The target is a GCN5-related N-acetyltransferase from Lachnoclostridium phytofermentans.

Target sequence: MSLRGITESNYDAVISLKVKEDQRRFLVSNHYSLEQAKIHEDYMPMTIYEEEELVGFLMYCLHPDEYHYLIIRFMIDEKHQSKGLGAEAMKQLLQYMKEEKSQKMVYISFEPDNEQARRLYKRLGFQPVHSEWVEEEVLYRIRF

Starting minibinder sequence: SRKYSDRDFYPGDRIVKRLYGAGFTTEEAKEILEILEEKYKGDESFANAIKAYIKILEVLLKYE

Predicted structure:
């Protein structure tokens, strides 16, 4: 598994990735996220590959403290779900942030009713954090 | 204080997400943002932030 950038060759494939129907209400489209990244310079979109197969998408930005990263988008394509790829990809992202970006903690936000995401992130070591600036989402954090 | 300033920096994203959550389509959300841009044109920072998201939604509608 590897985390890669967005390229002209994978752009349309990223836009075509789909979550399961019952997950759609928790996420904006990948196309929306890629357009956001064109206007927000701290938005960092990345692709998730299992060998040479595109299996998912993620995006992170700066937390309001302007020092730590906040993961704001994370999805695995419906055809590749329930294989542990979400946990594996998140572990690789967290290792990258710890080692290459010298982060001591990483934030993640998600919809409060997304119990699948909550269980995954708690299992990986994320814990809830109170935040007054996040009104429609919950904020979790992992410390290394 | 510093924590509210960066949240207010992205009002277009906040509004679009709320509209999607309420069941509006991308076209309907764009129409609402256009009304807000015109209504608040005297607040240049806010209006420019809204305009940026109108352009995002325009791209999505053309892609289909």
């Amino acid at each position: 598994m590897s985390l890669r950038g967005i390229t002209e060759s994978n752009y349309d494939a990223v836009i075509s990735l789909k979550v399961k129907e019952d997950q759609r209400r928790f996420l904006v489209s990948n196309h929306y996220s890629l357009e956001q990244a064109k206007i927000h310079e701290d938005y960092m979109p990345m692709t998730i590959y299992e060998e040479e197969e595109l299996v998912g998408f993620l995006m992170y930005c700066l937390h309001p403290d302007e020092y730590h990263y906040l993961i704001i988008r994370f999805m695995i394509d419906e055809k590749h779900q329930s294989k542990g790829l979400g946990a594996e990809a998140m572990k690789q992202l967290l290792q990258y942030m710890k080692e290459e970006k010298s982060q001591k903690m990483v934030y993640i936000s998600f919809e409060p009713d997304n119990e699948q995401a909550r269980r995954l992130y708690k299992r990986l070591g994320f814990q809830p954090v109170h935040s007054e600036w996040v009104e429609e989402e919950v904020l979790y954090r992992i410390r290394f | 204080s510093r924590k509210y300033s960066d949240r207010d920096f992205y009002p277009g994203d906040r509004i679009v997400k709320r509209l999607y959550g309420a069941g509006f389509t991308t076209e309907e959300a764009k129409e609402i943002l256009e009304i807000l841009e015109e209504k608040y044109k005297g607040d240049e920072s806010f209006a420019n932030a809204i305009k940026a998201y109108i352009k995002i939604l325009e791209v999505l509608l053309k892609y289909e």

All structures and binding effects described here are predicted by computation, and none has been measured.

What does Y10->T + L60->T do to the starting binder? It causes a large predicted loss. In helix 1, Y10 rests against the target's H40, whereas T10 has no lasting partner. In helix 3, L60 sits against the target's H31 and Y32, which T60 only grazes, and the binder shifts position. Small, polar threonine probably covers these surfaces poorly, though neither replacement can be blamed alone. The starting design remains the parent, the best so far and the basis for further replacements.

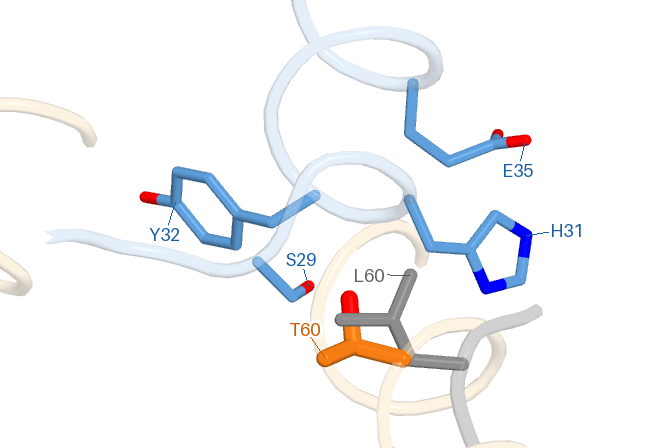
L60->T beside target S29, H31, Y32 and E35, with the old side chain in gray, the new one in orange and target residues in blue. Dashes in these pictures mark polar contacts in a single prediction; a bond that most other predictions lack is treated as absent in the text.

How does G12->V + Y20->F fare? It makes a better predicted binder and becomes the parent. Y20 only brushes the target's V28, while F20 settles against the target's Y32. Position 12 has no steady contact either way. The binder shifts, bringing its R2 to the target's I39, H40 and E41 as its Y10 leaves H40. Removing the hydroxyl may suit a nonpolar contact, and replacing glycine may stiffen helix 1, but this step cannot separate the two.

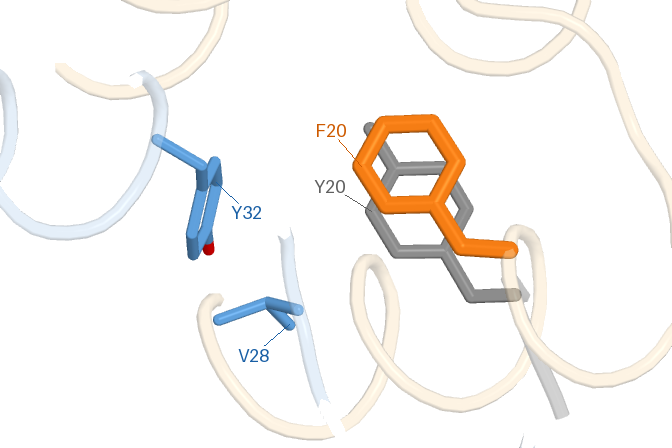
Y20->F with the target's V28 and Y32.

What happens with A29->M, in helix 2? Predicted binding is stronger, and M29 is carried forward. Neither side chain has a steady contact with the target. Elsewhere, the binder's Y4 and Y10 gain hydrogen bonds to target E137, and Y10 meets target E135, while the binder's L57 leaves target Y32. Methionine may act indirectly by adjusting how the helices sit together, but the contacts do not establish a cause.

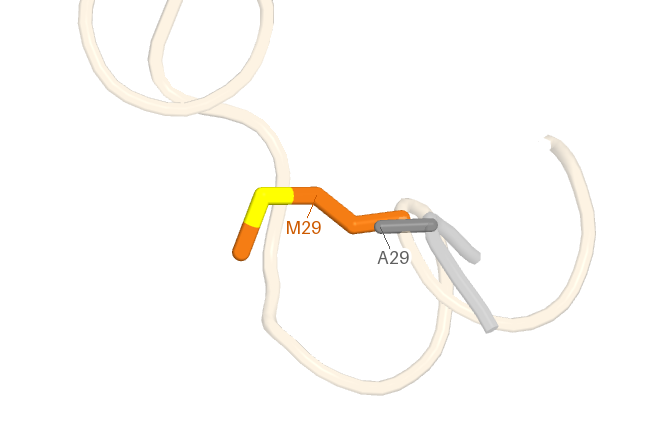
A29->M, with no target residue near enough to draw.

What comes of F20->L + V59->L? This is a much poorer predicted binder, so the parent stays. F20 touches the target's V28, S29 and Y32, of which L20 keeps only V28. V59 leans on the target's E35, whereas L59 merely skims it and nearby H31. The binder's K3 also loses a salt bridge to target E66, and its D6 approaches the like-charged target D42. Both replacements remain hydrophobic, which suggests a problem of shape at one site or in the combination.

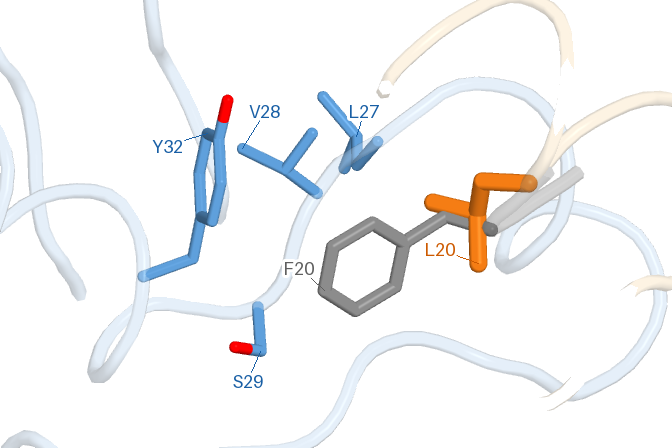
F20->L among the target's L27, V28, S29 and Y32.

Does the charge reversal E27->K matter? Predicted binding is about the same, and the parent is kept. Neither glutamate nor lysine at this helix 2 position engages the target, which probably explains the tolerance. The binder's Y4 and Y10 lose some contact with target E137 at no evident net cost.

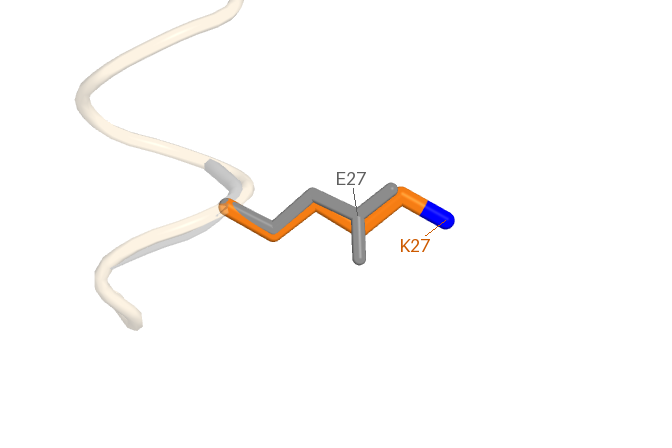
E27->K, with no target residue within drawing range.

And the opposite reversal, K55->E, in helix 3? It is level with the parent by the score and is not adopted. Position 55 has no steady target partner before or after, so its charge seems to have little to act on. The binder's K3 picks up contact with target E66 without apparent benefit.

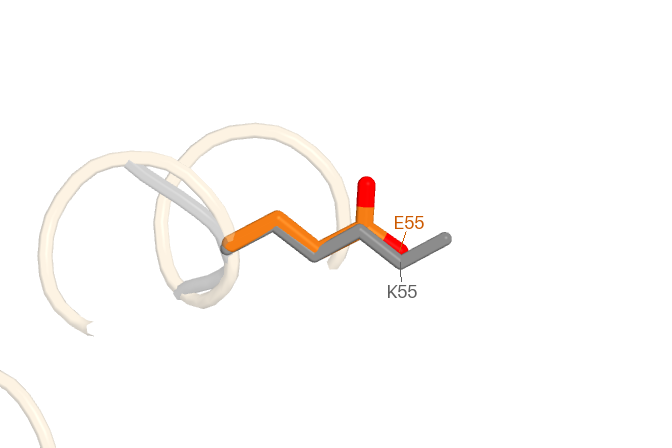
K55->E, with no target residue close enough to show.

What is the effect of V16->F? Predicted binding is far weaker, and V16 stays. Valine lies against the target's Y32, and phenylalanine reaches both that residue and the target's V28. The binder's F20 gains contact with target R25 and L27, but its Y10 loses hydrogen bonds to target E137 and the backbone of E135. A plausible reading is that the ring is too bulky here and disturbs the seating of helix 1, despite the added contacts.

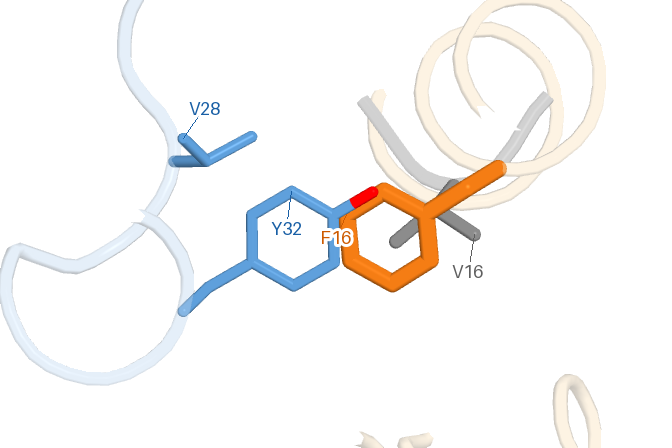
V16->F next to the target's V28 and Y32.

How does K17->Y + F20->M compare with the parent? There is no clear predicted gain or loss, and the pair is set aside. K17 forms salt bridges with the target's E111 and E137 but lies near its positive R73. Y17 gives up both the attraction and the repulsion, keeping contact with target V28 and hydrogen bonding to E111. M20 retains target Y32 but loses V28 and S29. These trades may roughly cancel.

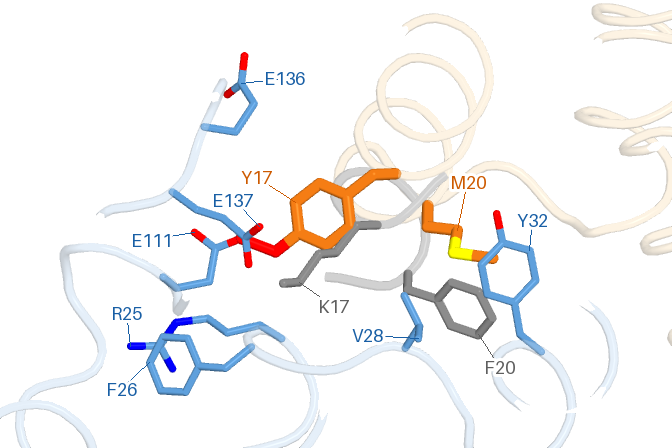
K17->Y + F20->M with the target's R25, F26, V28, Y32, E111, E136 and E137.

What does P11->I do in helix 1? It is expected to help, and this design becomes the parent. Proline has no steady partner, while isoleucine lies against the target's W133. The binder's R7 gains a salt bridge to target D65 and its D6 a hydrogen bond to target H40, as its K3 and Y4 lose contacts. Proline cannot donate a backbone hydrogen bond, so removing it may let the helix settle differently. The gain therefore need not come from touching W133.

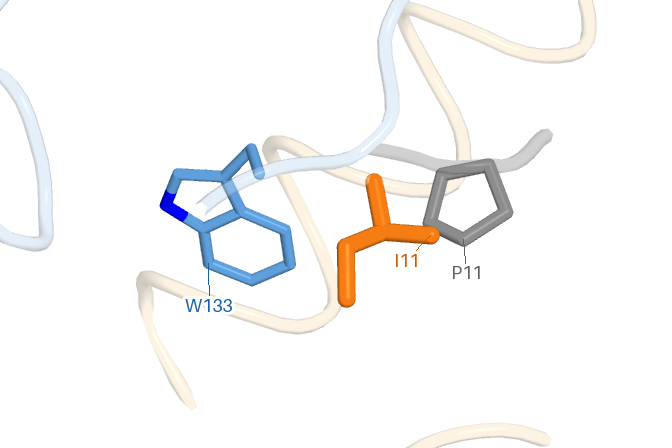
P11->I beside the target's W133.

Where does R7->V lead? Predicted binding is essentially unchanged, so R7 remains. Arginine touches the target's P64 and pairs with its D65, whereas valine loses both and meets the target's W133. The new hydrophobic contact may offset the salt bridge, or neither may contribute much.

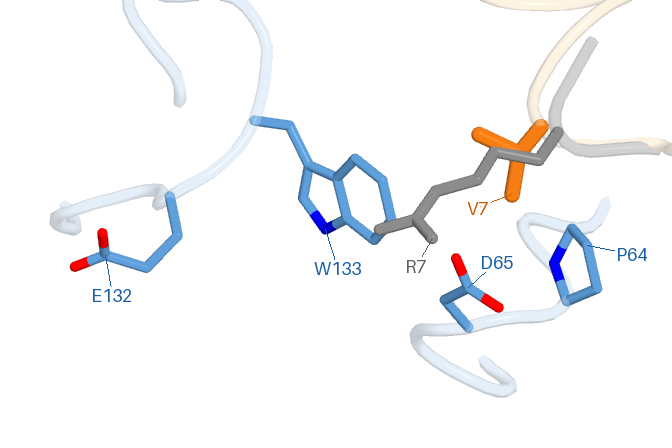
R7->V with the target's P64, D65, E132 and W133.

What follows from V59->E? The design is neither superior nor inferior by the score, and the parent stands. Both side chains lie against the target's E35, and glutamate brings a like charge close to it. Any repulsion may be softened by water, or balanced by new contacts from the binder's F20 to target S29 and its L60 to E35.

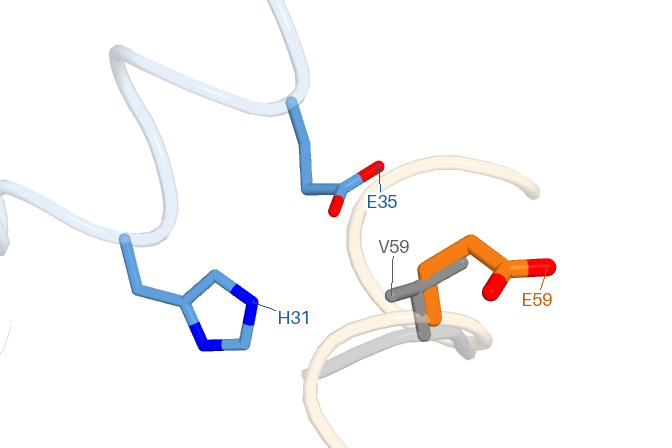
V59->E near the target's H31 and E35.

How does the design respond to R14->L? It is a comparable predicted binder and is not carried forward. R14 touches the target's I72 and bridges to its E137, but also sits near its positive R73. L14 only grazes target V134 and E137. Losing an attraction together with a repulsion may leave little net change.

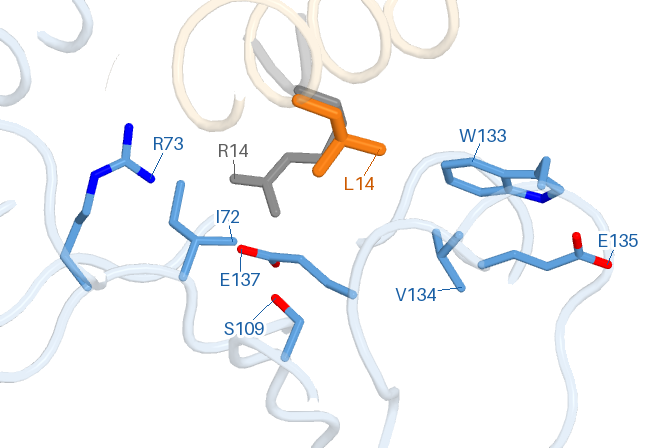
R14->L with the target's I72, R73, S109, W133, V134, E135 and E137.

What about F20->V on its own? Predicted binding holds about steady, and the parent keeps F20. The ring rests on the target's V28 and Y32, whereas valine makes only glancing contact with target R24, R25, L27 and V28. The binder's L57 now reaches Y32, perhaps compensating. A ring at position 20 thus appears dispensable in this parent, which cautions against blaming the loss from F20->L + V59->L simply on its removal.

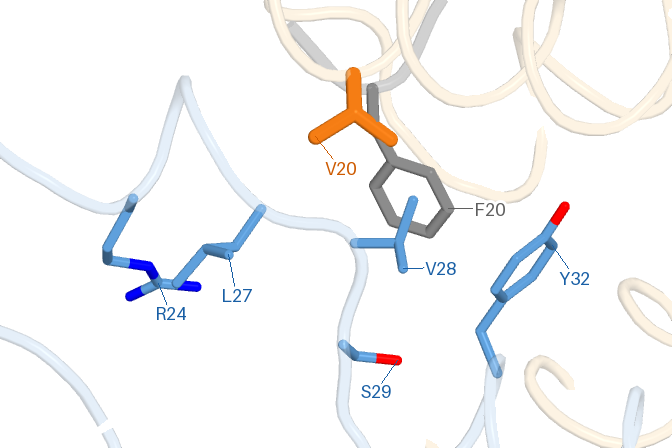
F20->V with the target's R24, L27, V28, S29 and Y32.

Does R2->Q, in a loop, make a difference? It is expected neither to help nor to hurt, and R2 is retained. Arginine lies against the target's H40 and forms a salt bridge with its E41, while glutamine holds neither contact. An ion pair near a flexible chain end probably adds little, since water competes for both charges.

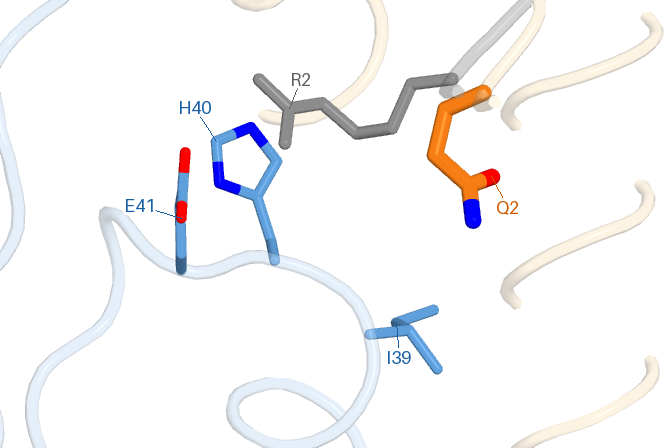
R2->Q beside the target's I39, H40 and E41.

What results from F9->T + Y10->N? This is a poorer predicted binder, and the parent is unchanged. F9 spreads across the target's Q36, I39, H40 and Y43, but T9 keeps only H40. Y10 covers the target's P64, L70 and I72, while N10 has no steady contact. Short polar side chains probably cannot cover these largely nonpolar patches as the rings do, although each replacement's share of the loss is unknown.

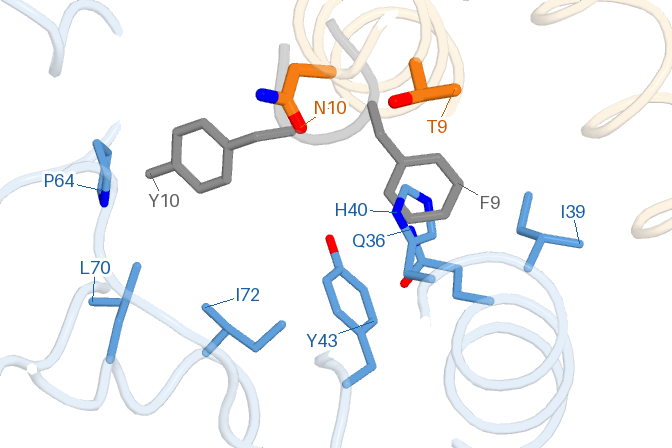
F9->T + Y10->N with the target's Q36, I39, H40, Y43, P64, L70 and I72.

What does I11->E change? Predicted binding stays much the same, and I11 is kept. Glutamate gives up the contact with the target's W133, while the binder's Y53 and L57 gain contact with target Q36 and Y32, respectively. Since two such different side chains fare alike, the earlier gain at position 11 may owe more to removing proline than to hydrophobic contact.

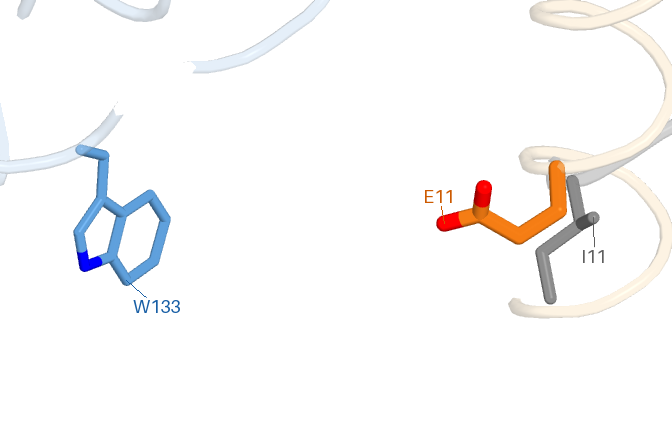
I11->E next to the target's W133.

The best design overall carries G12->V + Y20->F + A29->M + P11->I. It is a far better predicted binder than the starting design, and its interface is modelled with confidence.

Final sequence: SRKYSDRDFYIVDRIVKRLFGAGFTTEEMKEILEILEEKYKGDESFANAIKAYIKILEVLLKYE

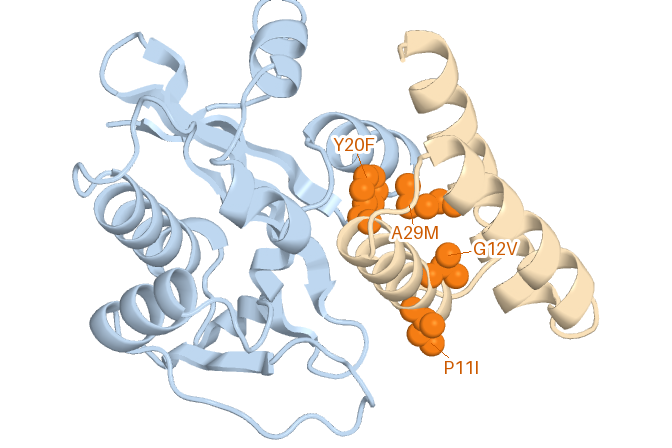
The whole final complex, with the target in pale blue, the binder in pale orange and side chains that differ from the start as orange spheres.

Against this target, the predictions favor a binder whose helices 1 and 3 surround the target's Y32 with hydrophobic side chains: V16, F20, Y53, I56 and L60. They also favor large rings at binder positions 9 and 10, facing the target's patches around I39 and L70, though these positions and L60 are tested only in paired replacements. Polar contacts complete the modelled interface. The binder's D13, never replaced, hydrogen bonds to target Y32 and Q36 and pairs with target R73, while its R14 and K17 bridge to target E137.

The predictions favor a compact side chain at binder position 16 and something other than proline at 11. They also support keeping M29 and the V12 and F20 pair, although position 20 accepts valine. Binder positions 2, 7, 14, 27, 55 and 59 each tolerate a change of charge, so no salt bridge tested appears essential. The changes to avoid, because they are expected to hurt, are a bulky ring at 16, leucine at both 20 and 59, and small polar residues at 10 together with 9 or 60.